# Shaping a minibinder against a DUF4429 protein

The target was a DUF4429 domain-containing protein from Alphaproteobacteria.

Target sequence: MKARGTNGQFELDGKQLIIHRKGILASMSQDGGGEVTVPVLHIKAIEFRSASIFRSGYLRVVVEGENQSGTGLWQATRDPYAVMFKLGRQQRAFKKFRDSLEKSMVKQARRQR

Starting binder: LSKVLEKYSEEMLVKLKRKIKEQNEEKFIEVLEDNGFEYTEELKREFEIYFEIEHDRFLNFLEENPEIDLQVAIFMMSDAMTFHIYKIVGRLKQ

This is the structural model for those sequences.
Amino acid sequence: MKARGTNGQFELDGKQLIIHRKGILASMSQDGGGEVTVPVLHIKAIEFRSASIFRSGYLRVVVEGENQSGTGLWQATRDPYAVMFKLGRQQRAFKKFRDSLEKSMVKQARRQR
Amino acid sequence: LSKVLEKYSEEMLVKLKRKIKEQNEEKFIEVLEDNGFEYTEELKREFEIYFEIEHDRFLNFLEENPEIDLQVAIFMMSDAMTFHIYKIVGRLKQ
Repeated sequence: MKARGTNGQFELDGKQLIIHRKGILASMSQDGGGEVTVPVLHIKAIEFRSASIFRSGYLRVVVEGENQSGTGLWQATRDPYAVMFKLGRQQRAFKKFRDSLEKSMVKQARRQR
Repeated sequence: LSKVLEKYSEEMLVKLKRKIKEQNEEKFIEVLEDNGFEYTEELKREFEIYFEIEHDRFLNFLEENPEIDLQVAIFMMSDAMTFHIYKIVGRLKQ
């Protein structure tokens, strides 16, 4: 399952969250932006901010053992564990992705016992 | 704009302008389609007027804030364009 925003893409692959860095600056970079993989079991929380006509939204995962600076729009733009999205098709996709990720987190936590 | 050109090459700024325009024009087409409107030459001209205004503001913002994170500045411009896009579509729906 995938959700593409303005500066990245989330992919849920059973037990893992894959975060692809994509967007304008990534497309201008020599390395193409990069990829981060997070085990779903290491996700402690989801931060979700809806988009509006005035500002982008974001989905951010809080990962166990990672130093993540505070919350807010500008921190999310630079956070390797966050992806920004616009109002409309992107927001609808990110809401569905959040719901699927929450279900996966519950499923993996149950299996760990 | 002398600080901007010292930090960013002209080639980079031209490429950046093109990519920002492409992304925001794609979004405009998407919002038009979702609301049952076609992308006409008149709408394209209106989009380009707002885009040039916001791009000038973007460059001035970079000049006034040489330490700003470029990604943050790009998001600020894109949010301004999103507002213009939905305002245009809102006018068409009335």

All structures and binding outcomes described here were computed rather than measured.

## Helices 1, 2 and 4 of the binder

Each design was compared with the best so far, called the template, which at first was the starting binder. The first carried the replacements N24K/F83Y. Binder N24 had hydrogen-bonded to target K86, and F83 had rested against target I53 and F54. The predicted verdict was a large loss, and no reliable complex emerged. A lysine facing K86 could have been repelled, or the added hydroxyl could have suited its hydrophobic neighbours poorly; the pair did not separate these possibilities.

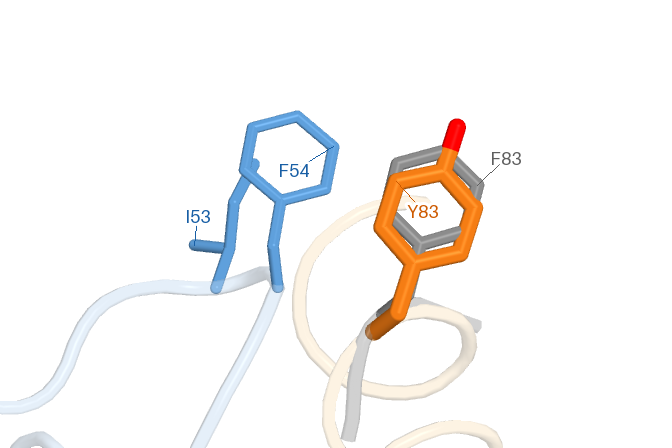
F83Y laid onto the template's pose near target I53 and F54, with the old side chain gray, the new one orange and target residues blue. Only one of the repeated predictions is pictured each time, with dashes for its possible hydrogen bonds; the text counts only contacts that most of the models share.

L5N changed a helix 1 leucine that had no steady contact with the target. As far as predicted binding went, the replacement was beneficial, and it became part of the template. N5 made no steady contact either, and binder M12 loosened its contact with target M28. The contacts did not explain the gain.

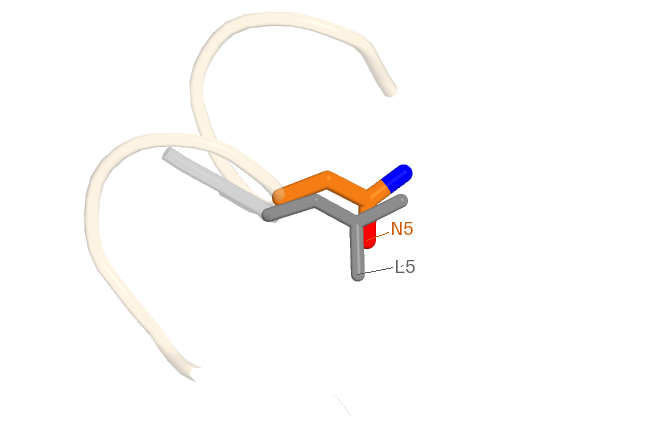
L5N, with no target residue close enough to be drawn.

## Polar contacts along the target

Next came D79F in helix 4. The aspartate had lain against target R55 and hydrogen-bonded to both the backbone and the side chain of S56. The variant was predicted to bind far worse, with no dependable pose. Phenylalanine cannot make those hydrogen bonds, and it probably placed too much bulk where a small acid had fitted.

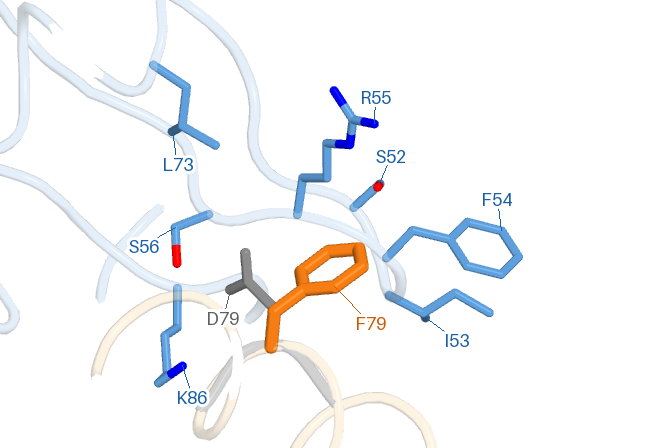
D79F laid onto the template's pose, among target residues including F54, R55, S56 and K86.

E30R replaced a helix 2 glutamate that had packed against target R89. With E30R, the binder was expected to bind much less avidly, and the model could not place it with confidence. Binder E33 and D34 formed salt bridges with that same arginine, so reversing a charge in this acidic cluster probably exchanged attraction for repulsion.

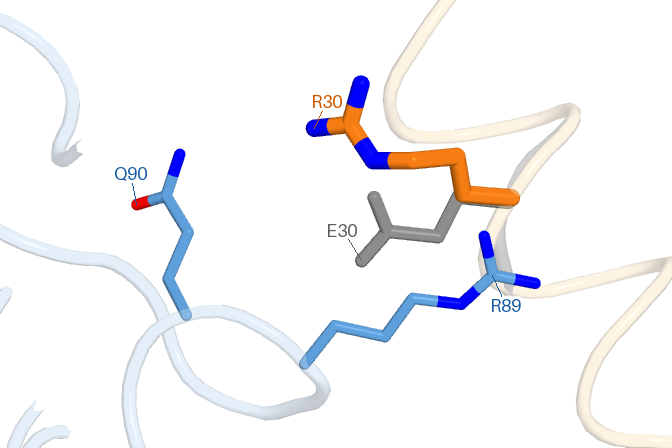
E30R laid onto the template's pose beside target R89 and Q90.

## Helix 4 near target L25 and T77

Q71K altered a glutamine that had leaned on target L25. The computed verdict was a large loss, again without a trustworthy complex. Lysine may have been costly because it brought a positive charge against a leucine, on a target already rich in basic residues.

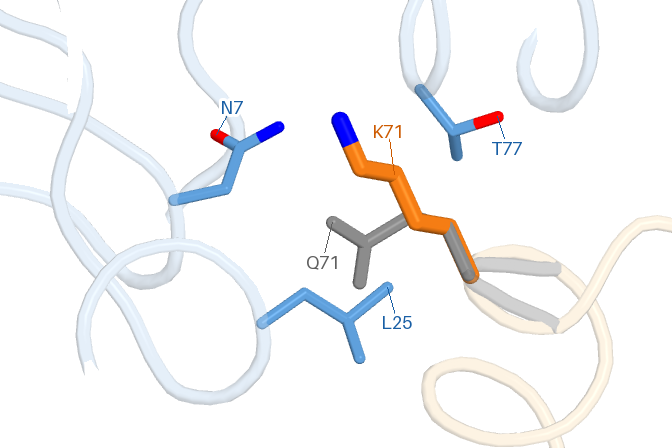
Q71K laid onto the template's pose near target N7, L25 and T77.

F75Y added a hydroxyl to a ring that had contacted target N7, T77 and M84. For modelled binding, the replacement was detrimental. Y75 kept all those neighbours and also packed against and hydrogen-bonded to target T6. The new bond may not have repaid the cost of taking the hydroxyl out of water. An extra contact was no guarantee of a better design.

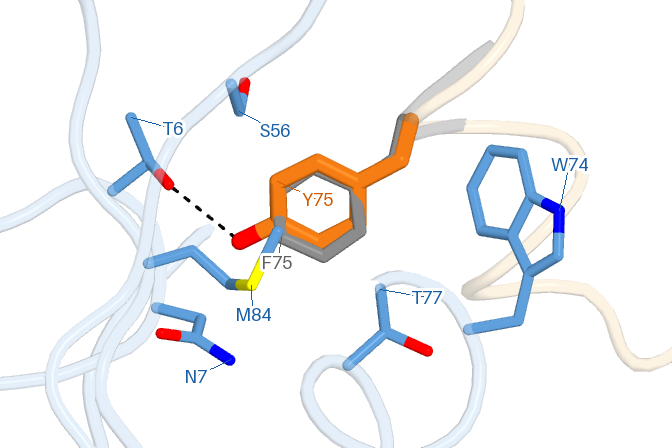
F75Y with target T6, N7, S56, W74, T77 and M84.

In I74N/S78R, the replaced isoleucine had packed against target I24 and L25, while the serine had only grazed K86. This variant's interface was predicted to bind far worse, and no convincing pose was found. Either replacement could have been responsible: asparagine offered a polar group to a hydrophobic patch, and arginine brought bulk and like charge close to K86.

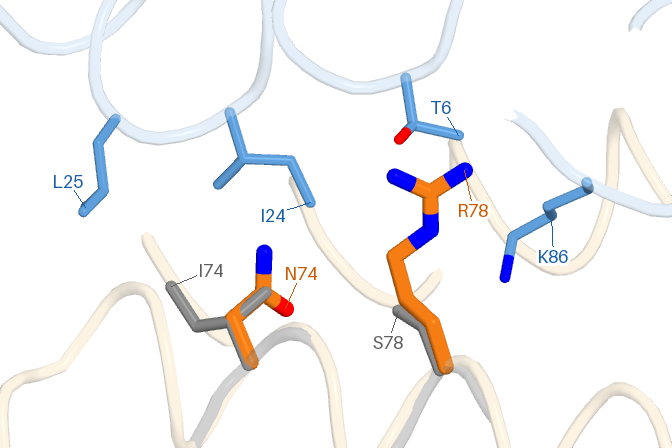
I74N/S78R laid onto the template's pose near target T6, I24, L25 and K86.

## Around target M28 and K86

M12F/K15M changed neighbouring positions on helix 2. M12 had been only just within reach of target M28, and K15 had lain against it. With this pair, the binder was expected to bind about as before, and the template stayed. Both F12 and M15 packed against M28, so a more hydrophobic covering for that methionine was apparently tolerated without being rewarded.

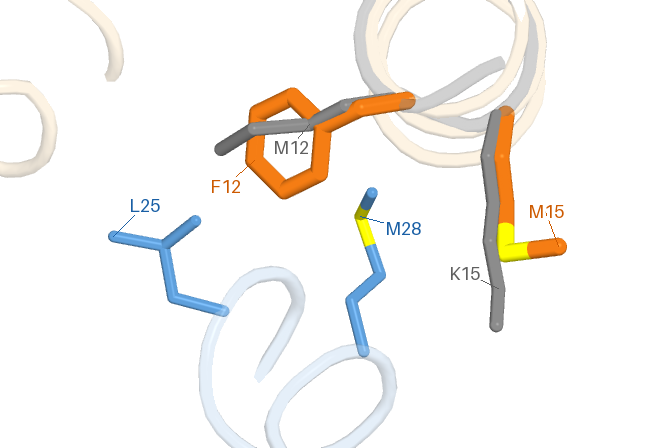
M12F/K15M beside target L25 and M28.

K15D/F83L replaced the lysine beside target M28 and the phenylalanine on target I53 and F54. The predicted verdict was a large loss. Yet D15 and L83 kept the same partners, and binder M12 regained its contact with M28, so the contacts gave no explanation. A short acid might have covered methionine poorly, or leucine might have filled less space than the ring.

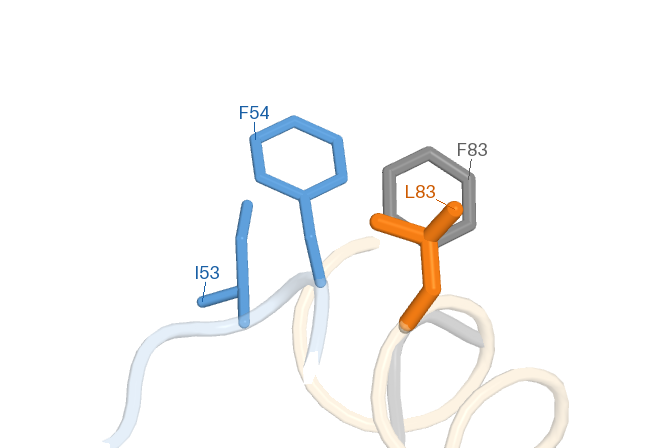
F83L against target I53 and F54.

The next design was M12W/K27Y. M12 had scarcely reached target M28, whereas K27 had packed against target K86 and hydrogen-bonded to the backbone of L87. As far as computed binding went, the pair was beneficial, and both replacements joined L5N in the template. W12 spanned target L25 and M28, Y27 preserved the lysine's contacts, and binder Q23 now touched target T6 and hydrogen-bonded to its backbone. Broader hydrophobic coverage and the removal of a positive charge beside K86 were both plausible causes, but neither replacement was tested alone.

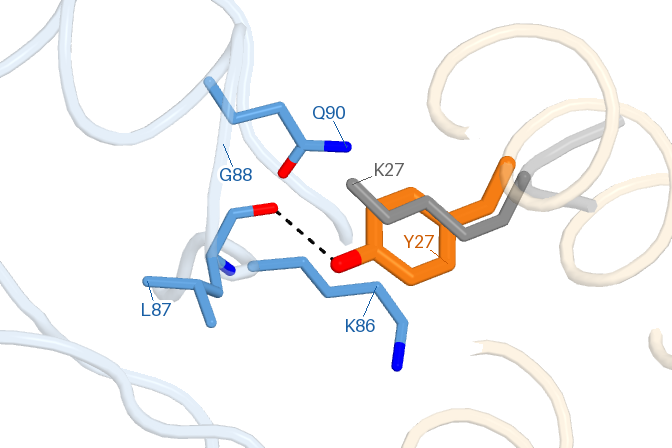
K27Y with target K86, L87, G88 and Q90.

## The patch at target I24, L25 and M28

K15N/L70M changed the lysine on target M28 and a helix 4 leucine on target L25. The variant was predicted to bind no differently and was not carried forward. N15 and M70 kept those partners, although binder Q23 no longer packed against T6. Position 15 seemed able to do without its charge, and methionine seemed an adequate substitute for leucine at 70.

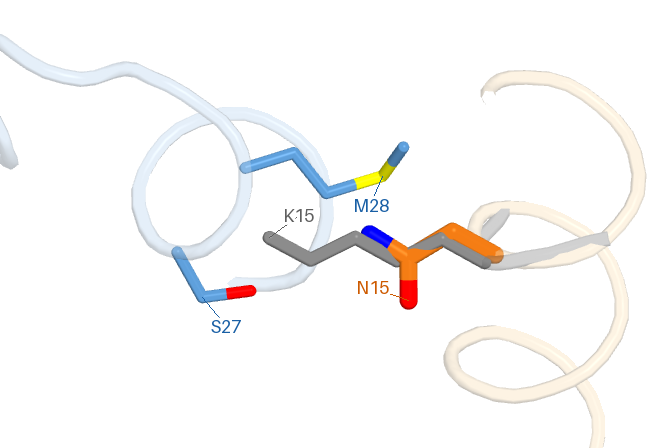
K15N near target S27 and M28.

In L16Y/I20L, the original leucine had touched target M28 and the isoleucine target I24. With these replacements, the binder was expected to bind less avidly. Y16 reached both I24 and M28, and L20 stayed on I24, but binder I74 lost its contact with I24 and Q23 its packing against T6. The new shapes may have disturbed the fit of their neighbours, though the blame could not be divided between them.

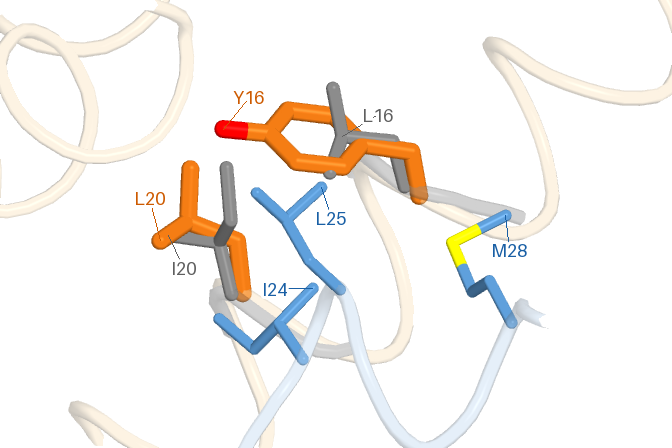
L16Y/I20L with target I24, L25 and M28.

## Aromatic residues near target L87 and I53

Y27W/Y86H replaced two tyrosines that had each hydrogen-bonded to the backbone of target L87. Y27 had also packed against target K86, and Y86 against I53 and L87. The modelled verdict was a large loss. W27 retained the contacts of Y27, but H86 touched only I53, and binder F83 lost its own contact with I53. A smaller, more polar histidine may have weakened this hydrophobic cluster, although strain from the tryptophan could not be excluded.

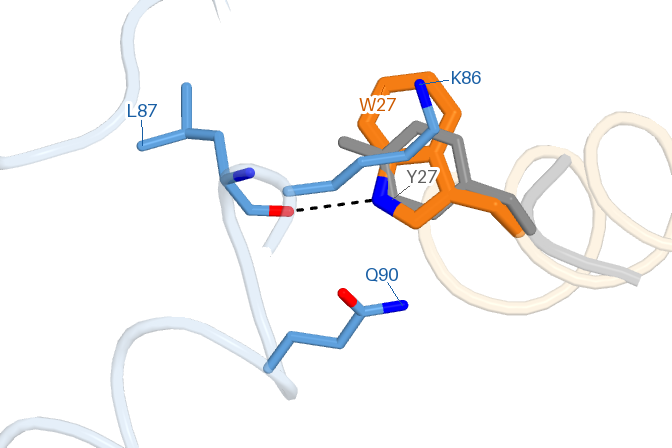
Y27W beside target K86, L87 and Q90.

Y27F/F83L removed the hydroxyl that had bonded to target L87 and the ring that had covered target I53 and F54. For predicted binding, the pair was neutral, leaving the template unchanged. F27 still lay against K86, and L83 against I53 and F54. The hydrogen bond from position 27 therefore appeared dispensable. The tolerance of L83 also cast suspicion on K15D in the earlier K15D/F83L design, although the template and accompanying replacement differed.

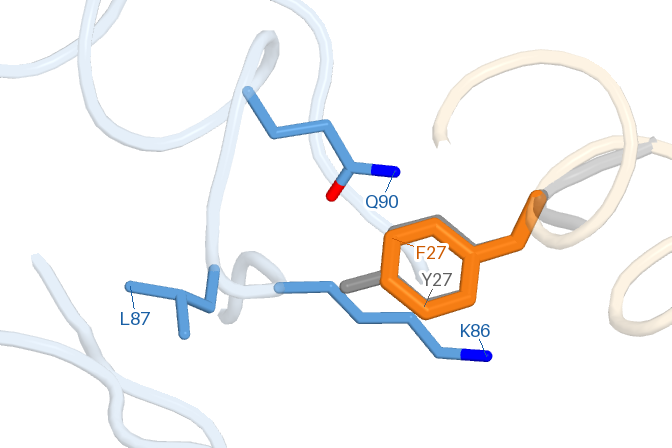
Y27F beside target K86, L87 and Q90.

Q71M/Y86I changed the glutamine on target L25 and the tyrosine that had contacted target I53 and L87. This variant was computed to bind about as well as the template and was not adopted. M71 reached T77 as well as L25, while I86 kept only I53. Unless the effects cancelled, the trouble with lysine at 71 was more likely its charge than its length. Likewise, losing the contacts between position 86 and L87 seemed insufficient to explain the Y27W/Y86H result.

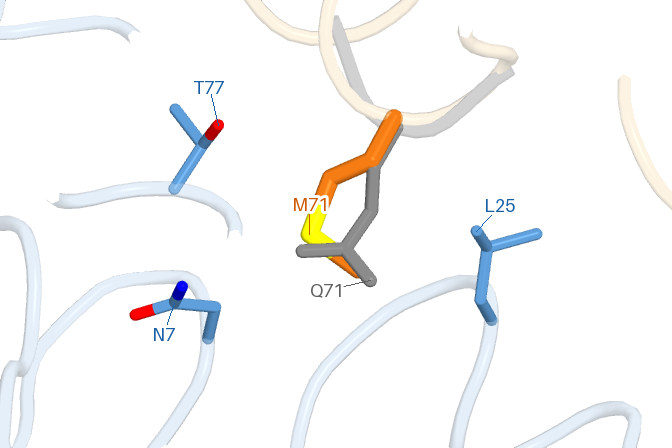
Q71M with target N7, L25 and T77.

## Near target T6, L25 and W74

In Q23L/L70A, the glutamine had packed against target T6 and I24 and hydrogen-bonded to the T6 backbone, and the leucine had rested on target L25. With this pair, the binder was expected to bind less avidly. L23 retained only I24, and A70 hardly reached L25. The missing hydrogen bond, the thinner hydrophobic packing or both could have accounted for the decline.

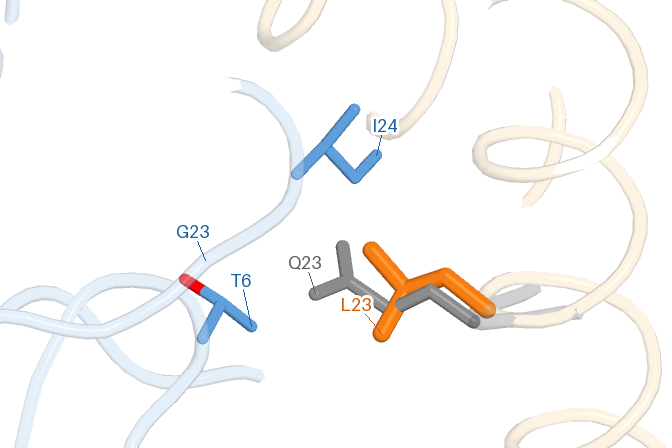
Q23L near target T6, G23 and I24.

F75A removed the ring that had touched target N7, T77 and M84. The predicted verdict was neutral, and the template kept F75. A75 merely brushed target W74, T77 and M84, while binder V72 gained a contact with T77. The ring apparently contributed less than its contacts suggested, or its neighbour partly compensated.

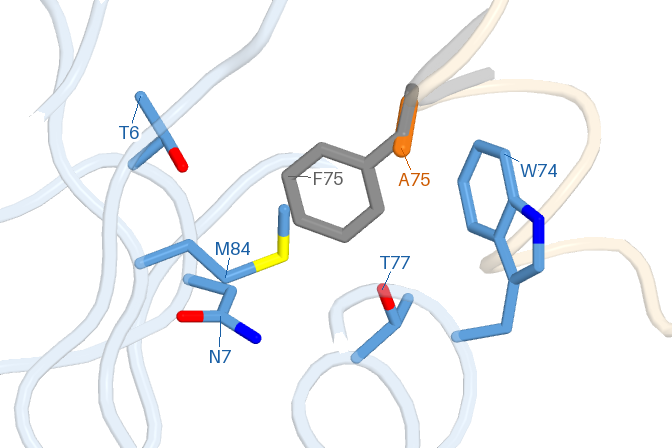
F75A with target T6, N7, W74, T77 and M84.

F75W enlarged the same ring, again starting from its contacts with target N7, T77 and M84. As far as modelled binding went, the replacement was neutral, and it was not kept. W75 packed against target L73, W74 and M84. Binder I68, V72 and D79 gained packing against target W74, R78 and S56, respectively, while M76 lost W74. Since both alanine and tryptophan were tolerated, the earlier penalty for tyrosine probably reflected its hydroxyl rather than its size, though it arose on an earlier template.

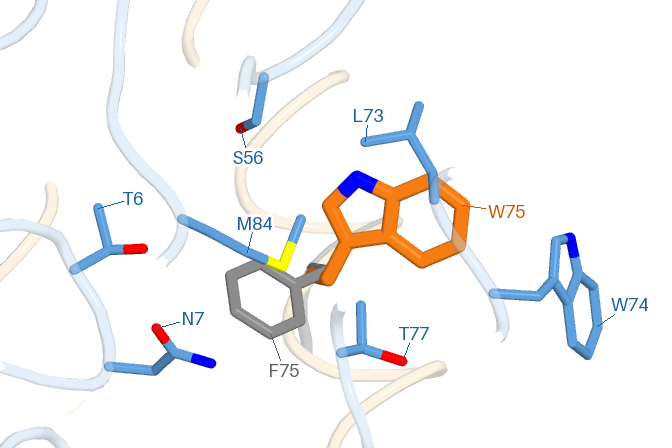
F75W among target residues including L73, W74, T77 and M84.

## The complete interface

The best design overall was L5N/M12W/K27Y. It had a confidently modelled interface and was predicted to bind far better than the starting binder.

Final binder: LSKVNEKYSEEWLVKLKRKIKEQNEEYFIEVLEDNGFEYTEELKREFEIYFEIEHDRFLNFLEENPEIDLQVAIFMMSDAMTFHIYKIVGRLKQ

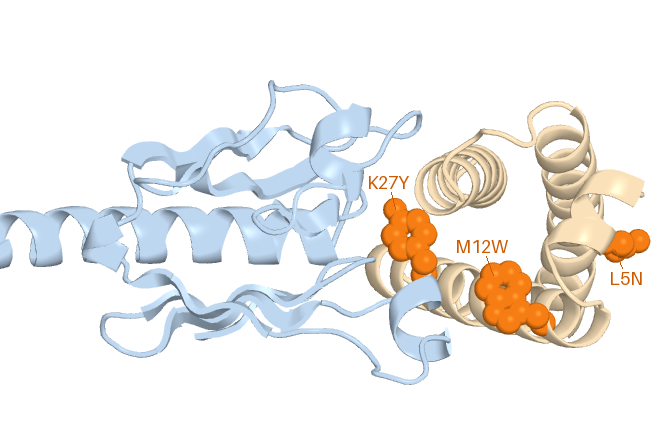
The final complex, with the target pale blue, the binder pale orange and the side chains that differ from the start as orange spheres.

The predictions favored hydrophobic coverage of target I24, L25 and M28 by binder W12, L16, I20, L70 and I74, with leucine or methionine at 70 and Q23 bonding to target T6 alongside. A second hydrophobic patch, target I53 and F54, accepted phenylalanine or leucine at binder 83, with tyrosine or isoleucine at 86. Near target K86, tyrosine or phenylalanine suited binder 27. Position 75 tolerated very different sizes, and the benefit of N5 remained unexplained.

The clearest preferences, each shown by a single replacement, concerned polar residues. The predictions favored keeping D79 against target S56, keeping E30 with E33 and D34 near target R89, and leaving position 71 without a positive charge. They disfavored phenylalanine at 79, arginine at 30, lysine at 71 and tyrosine at 75. Paired replacements suggested, less firmly, avoiding new positive charges near target K86, an acid at binder 15, and small or polar side chains in place of the hydrophobic residues at 70, 74 and 86.